The surface covered by the binder ran along the β-strands of a barstar family protein from Mycobacterium and spread onto the neighboring helices, loops and both ends of the chain. It offered backbone groups for hydrogen bonding and many nonpolar side chains, with a few charged ones among them.

Target sequence: MRTIAGARTKTLDALFDAFAEAWHFPPWFGRNRDAFDDCMRDFDNLINTSTGKPPAPGYLTDITDAHLLLVEQPDLFPWFANTMPFYRDYYRDEASPPAAFGLLLSAPADQLHEVRERWLTVGIQIAAVSV

Starting minibinder, 74 residues: RERERERERLRERLAEEFADEIFEYDDDDPELTRLLEEEIERIEEENGEGGVSFEGLEKIRDVMIDHYLDNVFQ

A model of the two together, with the target as the first chain:
């Protein structure tokens, strides 16, 4: 699983480092939002050349402490949040064969409501079964 | 009998909320965490590290919904 600690995503620069590590971005990654988008849309992400395993049928990313996502740069959160459904649709509609793109968000119980509301404020309903 | 109808109505409502592939869960729930980890391990054995199929996402959704419903309707 591509697991990213939300504590490592509090700023845009930290988020770039965390995703580059988890998603294995190339070392020349340009560290800007356009470069991030290029890397996330690269269908070579589905190829497992370094391990010799067959191509993945999709990817699942797990973000822990999700309440900390871009918490030090909150004006950037809508950009990040809106890219996730875009990548889901992009992989489903443009990959050949179609590929899955899923996102798991976890947080301590007392932060889950705030995570859900933060995404809802951007217009994205996240699925939750919580206490 | 009425309890089964109530469970089915709630399941239908939850399935609509889980129509999107962005999920949230309580990491203070150790049984749910265990069930998810077991399902994800099975998925990764089939698809590689971080790999998931559309069917795998549906199974993750089902783990979350069934766990919640089991707790509500013991």
């Amino acid at each position: 699983m591509r697991t990213i600690a939300g504590a490592r995503t509090k700023t845009l620069d930290a988020l770039f480092d965390a995703f580059a590590e988890a998603w294995h971005f190339p070392p020349w990654f340009g560290r800007n939002r356009d470069a991030f988008d290029d890397c996330m849309r690269d269908f070579d992400n589905l190829i497992n050349t370094s391990t010799g395993k067959p191509p993945a049928p999709g990817y699942l990313t797990d973000i822990t402490d999700a309440h900390l996502l871009l918490v030090e740069q909150p004006d950037l959160f809508p950009w990040f949040a809106n890219t996730m459904p875009f990548y889901r649709d992009y992989y489903r509609d443009e990959a050949s064969p179609p590929a899955a793109f899923g996102l798991l968000l976890s947080a301590p119980a007392d932060q889950l409501h705030e995570v859900r509301e933060r995404w809802l404020t951007v217009g994205i309903q996240i699925a939750a079964v919580s206490v | 009998r009425e309890r089964e109808r109530e469970r089915e109505r709630l399941r239908e409502r939850l399935a609509e909320e889980f129509a999107d592939e962005i999920f949230e869960y309580d990491d203070d729930d150790p049984e749910l965490t265990r069930l998810l980890e077991e399902e994800i391990e099975r998925i990764e054995e089939e698809n590689g590290e971080g790999g998931v199929s559309f069917e795998g996402l549906e199974k993750i959704r089902d783990v979350m919904i069934d766990h919640y419903l089991d707790n509500v309707f013991q």

The binder had three helices and one strand, residues 22 to 26. This strand and its flanking loops bonded to the backbone of target L103, L105, A107 and A127. All structures and effects on binding were assessed by computer, and none was measured. Residues below belong to the binder unless marked as the target's.

## E44I and M64L

Replacing E44 with isoleucine and M64 with leucine was predicted to be neutral, so the starting design remained the running best. In the second helix, I44 gave up the glutamate's packing and hydrogen bond with target M1, suggesting that these were dispensable. In the third helix, L64 only grazed the target, as the methionine had.

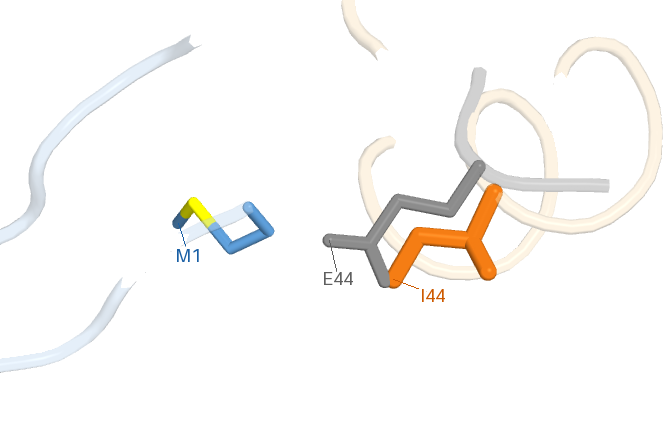
E44I beside target M1, with the old side chain in gray, the new one in orange and the target in blue. In every panel, a dashed line is a polar contact in that particular model; the description keeps to bonds found in a majority of the models.

## Y68K

Y68K left computed binding about level and was not kept. Lysine lay against target V129 as tyrosine had, so its aliphatic stem may have been an adequate substitute for the ring at this third-helix position.

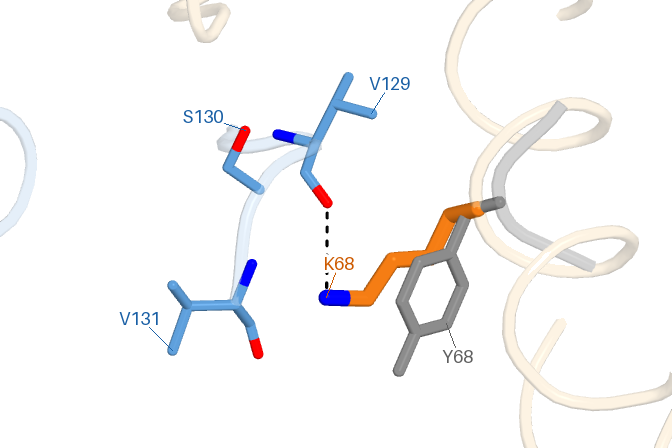
Y68K with target V129, S130 and V131.

## F23Y

The strand replacement F23Y was predicted to be neutral and was set aside. Y23 retained the backbone hydrogen bonds to target L103 and L105 and added packing against target L104 and A127, with no evident benefit from the extra contact.

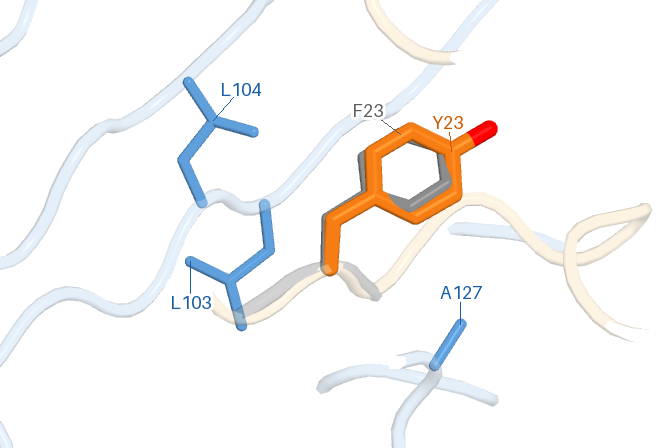
F23Y with target L103, L104 and A127.

## E24Y, D27K and D28E

Together, E24Y, D27K and D28E were computed to be favorable, and this mutant became the running best. In the strand, Y24 kept the glutamate's contacts, reached target L105, A107 and V115, and hydrogen bonded to the backbone of target P108 and L112. An aromatic ring plausibly suited these nonpolar surroundings better than a carboxylate.

In the following loop, K27 formed a salt bridge with target D65, which aspartate could not do. E28 rested on target P108 but lacked the former hydrogen bond to target A109. The gain could not be assigned to any single replacement.

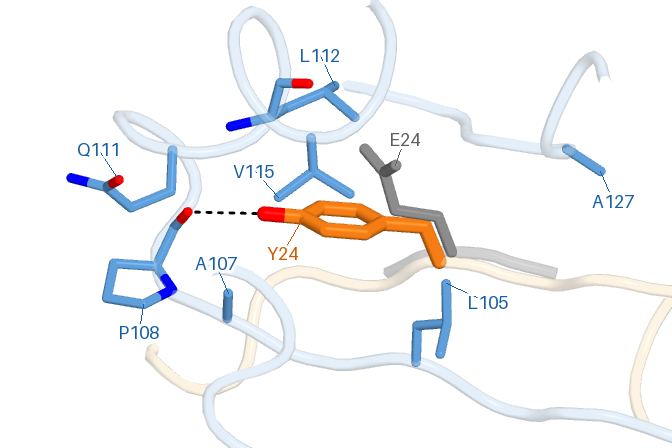
E24Y among target L105, A107, P108, L112 and V115.

## E21D

With E21D, computed binding hardly moved, and E21 stayed. Both acids, in the loop before the strand, bonded to target L103 through the backbone, an interaction that need not depend on side-chain length.

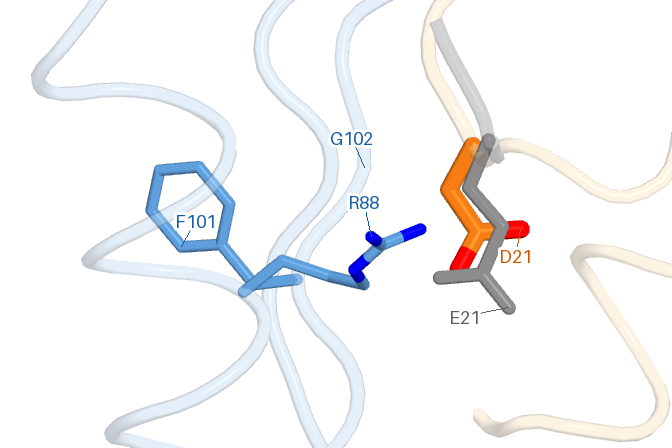
E21D with target R88, F101 and G102.

## G51K

G51K was predicted to be beneficial and was carried forward. The glycine, in the loop between the second and third helices, had only skimmed target A56, G58 and Y59. Lysine leaned on target A56 and hydrogen bonded to target N48, so its long stem and polar tip probably made use of a previously idle patch.

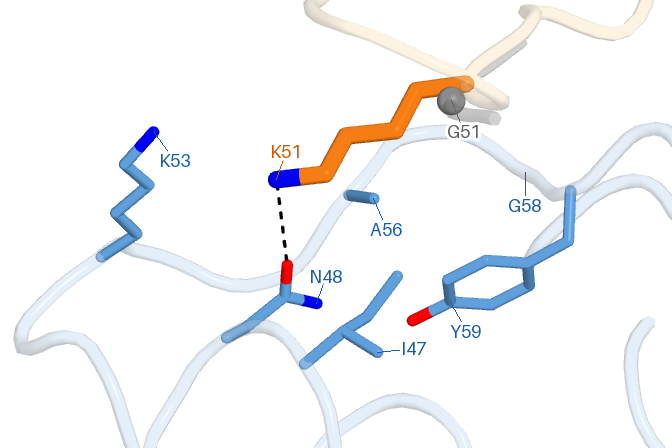
G51K near target N48, A56, G58 and Y59.

## E21P

E21P was computed to be unfavorable, leaving the running best unchanged. Proline preserved the contact with target R88 and the backbone bond to target L103, and it also reached target G102. These contacts did not explain the decline.

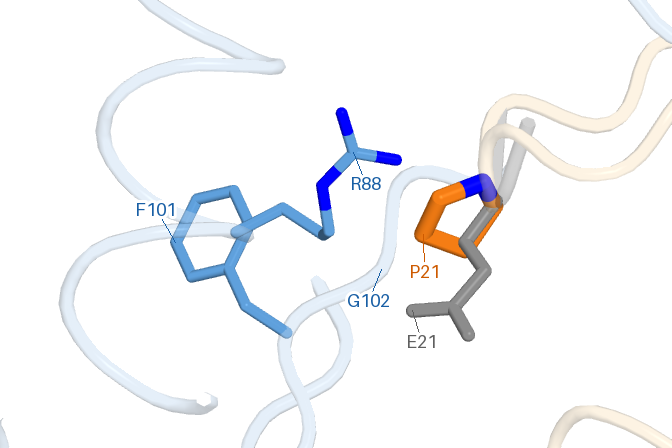
E21P with target R88, F101 and G102.

## F18M and F23W

When F18M and F23W were combined, computed binding went up, and both were kept. In the first helix, M18 touched target A127 and V129, whereas phenylalanine had covered target I126 through A128. W23 maintained the strand's backbone bonds while its side-chain contact moved from target A127 to L104. Nearby, Y24 gained target R116 and A127, and Y25 gained target L105, although D20 lost its salt bridge to target R88. The strand may have settled more snugly, but neither replacement was tested alone.

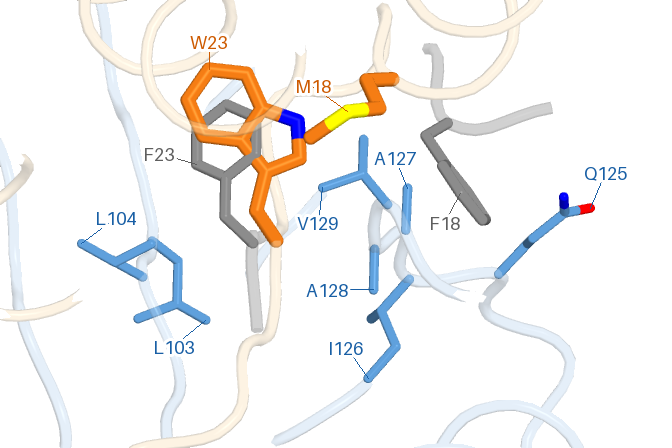
F23W and F18M with target L103, L104 and I126 through V129.

## M64I

M64I was predicted to be strongly deleterious and was discarded. Both side chains only brushed target L104 and V129, so direct contacts offered little explanation. Elsewhere, M18 parted from target V129, K27 from target P108, and E28 from the backbone of target A109. Since leucine had been tolerated in an earlier double mutant, the β-branched isoleucine may have disturbed the third helix or its packing within the binder.

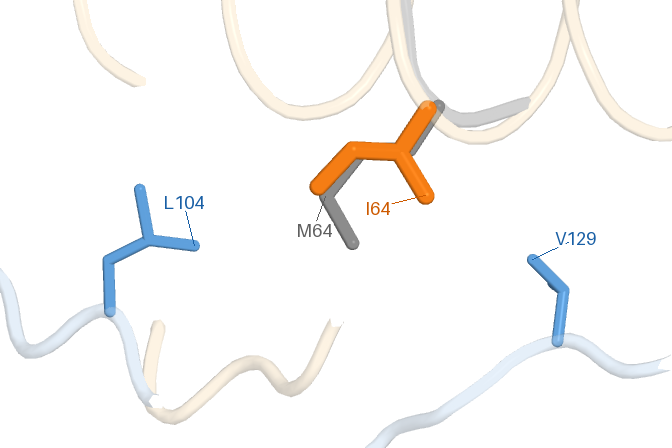
M64I with target L104 and V129.

## F54I

F54I sent computed binding sharply down, and phenylalanine was retained. From the start of the third helix, its ring had spanned target R92, P98, A99 and A100. Isoleucine reached only target A100, and W23 also lost contact with target L104. This patch appeared to need a broad, flat side chain.

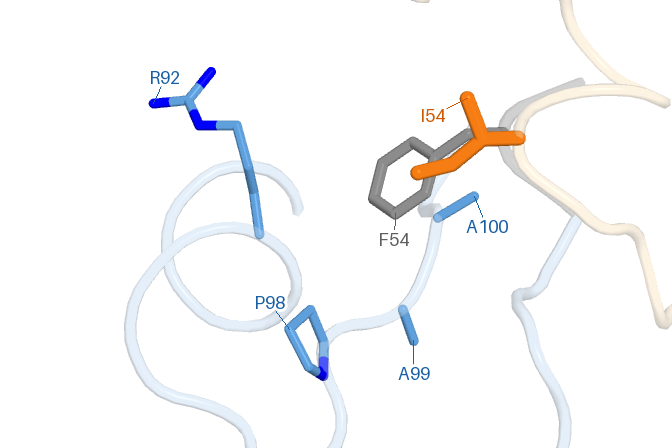
F54I with target R92, P98, A99 and A100.

## W23F and K27R

The pair W23F and K27R was computed to be unfavorable and was not adopted. Both positions kept their backbone hydrogen bonds, but F23 no longer lay against target L104. R27, although still positive, lost the salt bridge to target D65 and shifted its packing from target A107 and P108 to S106. Either set of losses could have been responsible.

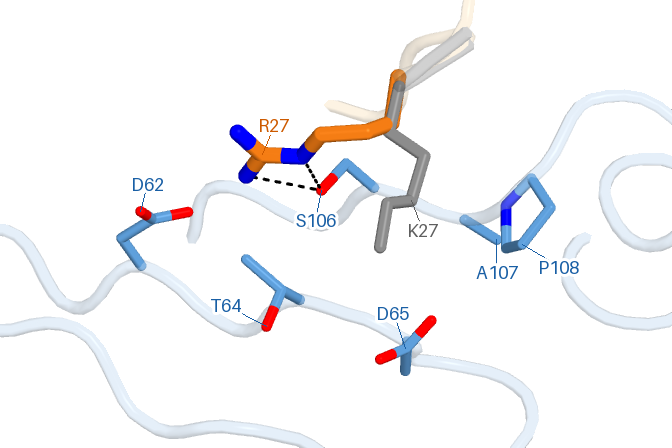
K27R near target D65, S106, A107 and P108.

## I22L

The replacement I22L was predicted to be beneficial and entered the running best. At the start of the strand, leucine kept the packing against target P85 and L103 and the backbone bond to target A127, while losing contact with target I126. Its different branching may have fitted more comfortably, but the contacts alone did not account for the gain.

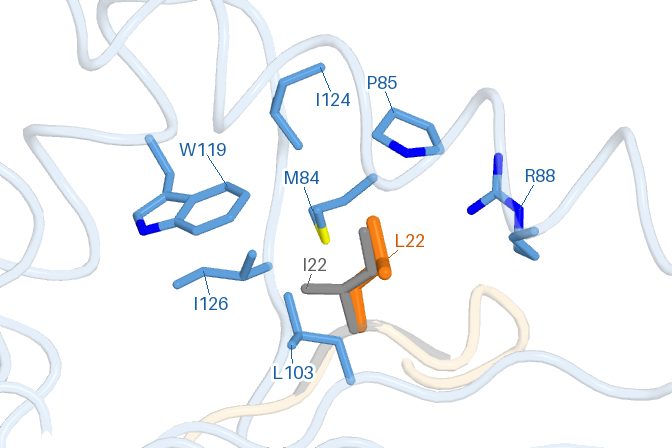
I22L among target P85, L103, W119 and I126.

## E17I and E49P

The mutant carrying E17I and E49P was predicted to be neutral and was not retained. Position 17, in the first helix, stayed at the fringe of target A127. In the loop after the second helix, P49 only grazed target M1 and R2, whereas glutamate had rested on target M1, again suggesting that this contact mattered little.

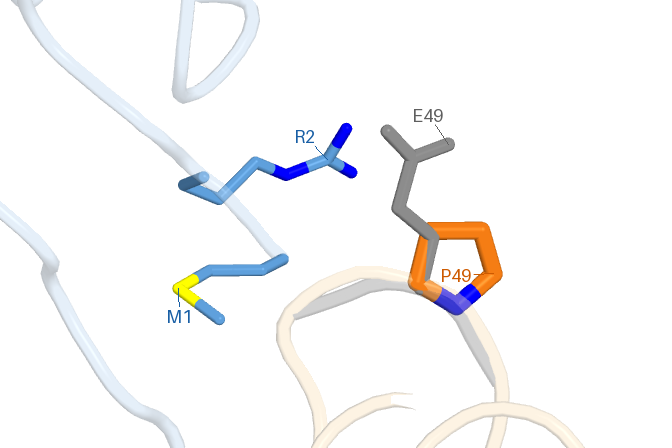
E49P with target M1 and R2.

## E17I

On its own, E17I made no appreciable difference to computed binding, and E17 remained. Neither side chain had more than a glancing contact with target A127, so the added hydrophobic surface probably had little to bury against.

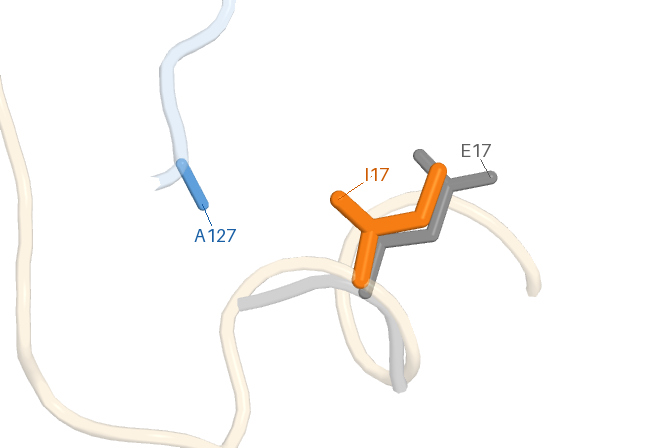
E17I beside target A127.

## E21P and E49P

Combining E21P with E49P was computed to be favorable, and both prolines were carried forward. P21 kept the backbone bond to target L103 and added packing against target R88 and G102. Its neighbor D20 exchanged a backbone hydrogen bond with target R88 for a salt bridge, while P49 largely withdrew from target M1.

E21P had been unfavorable earlier, and E49P neutral alongside E17I. Since the first test of P21, however, the binder had acquired M18, L22 and W23. These new neighbors, or the pairing of the prolines, may have reversed its effect.

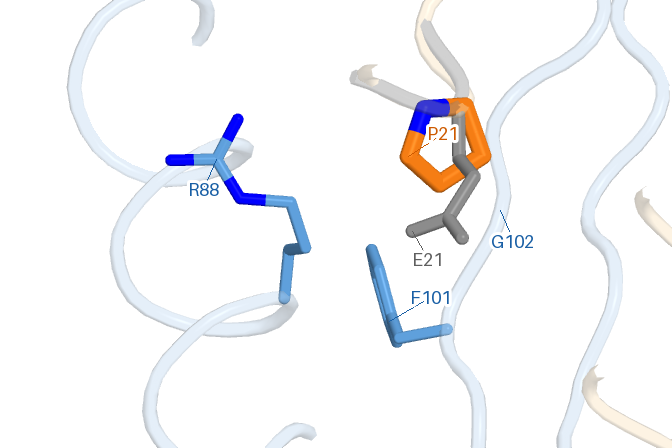
E21P alongside target R88, F101 and G102.

## D26N, E37K and N71K

D26N, E37K and N71K were jointly predicted to be neutral, and none was kept. At the end of the strand, N26 reproduced the aspartate's hydrogen bond to the backbone of target A109 and its packing with target A109 and L112, so the charge seemed unnecessary. Helical positions 37 and 71 had no lasting contact with the target before or after.

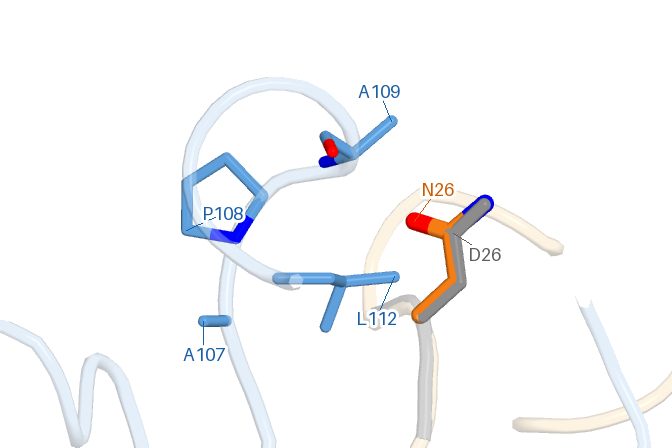
D26N with target A107, P108, A109 and L112.

## E28L and P49L

With the loop replacements E28L and P49L, computed binding went down, and the running best stood. L28 still lay on target P108 but lost the hydrogen bond to the backbone of target A109, and K27 slipped off target P108. L49 remained as peripheral as proline. The lost contacts pointed toward position 28, although a more flexible loop at 49 could also have contributed.

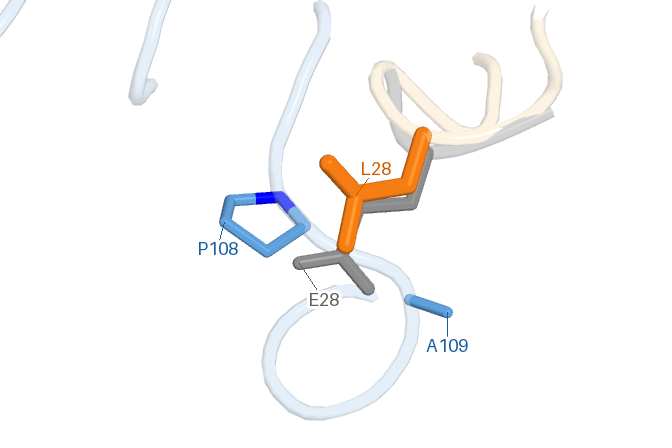
E28L with target P108 and A109.

## Y24F, I40V and L57N

The combination of Y24F, I40V and L57N was predicted to be strongly deleterious and was rejected. F24 lacked the hydroxyl but preserved most of the ring's packing. The shorter V40, in the second helix, lost target L60. In the third helix, N57 put a polar amide where leucine had covered target A100 and G102, and it scarcely reached the target. Hydrogen bonds from Y25 to target A107 and from D26 to target A109 also disappeared. Reduced nonpolar packing was a plausible cause, but the individual effects could not be separated.

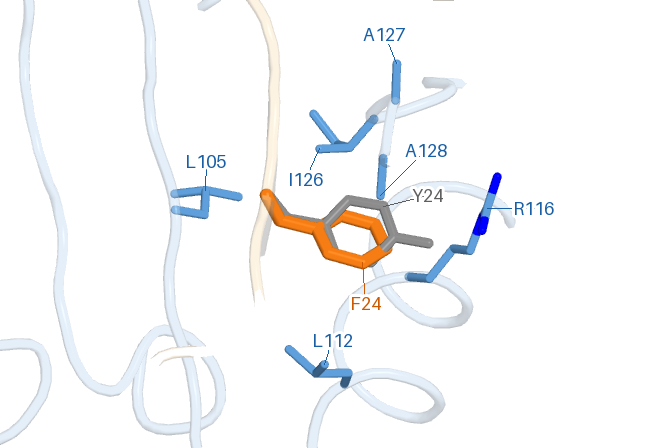
Y24F among target L105, L112, R116 and I126 through A128.

## The final design

The best design overall was the mutant that introduced E21P and E49P together. It also carried F18M, I22L, F23W, E24Y, D27K, D28E and G51K, and its predicted binding was far better than that of the starting design, with a confidently modelled interface.

Final sequence: RERERERERLRERLAEEMADPLWYYDKEDPELTRLLEEEIERIEEENGPGKVSFEGLEKIRDVMIDHYLDNVFQ

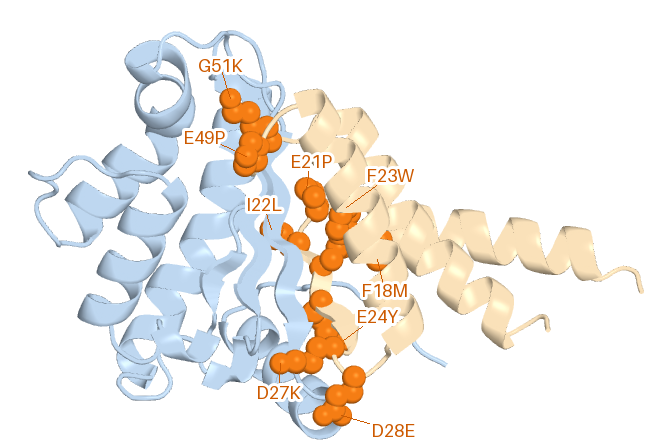
The final complex, with the target in pale blue, the binder in pale orange and side chains that differ from the start as orange spheres.

The predictions favored a binder strand hydrogen bonded to the backbone of target L103, L105, A107 and A127, bearing leucine at 22, tryptophan at 23 and tyrosine at 24. Beyond it, they favored lysine at 27 facing target D65, a hydrogen-bonding residue at 28 near target A109, lysine at 51 reaching target N48, an aromatic ring at 54, and sizable aliphatic side chains at 40 and 57. Single replacements supported the choices at 22, 51 and 54, while the others rested on combined changes. Proline at 21 was favored only in the later background and together with P49.

The clearest changes to avoid, by these predictions, were isoleucine in place of the ring at 54 and β-branching at 64. Combinations that removed the salt bridge at 27, the hydrogen bond at 28 or the nonpolar packing at 40 and 57 were also disfavored.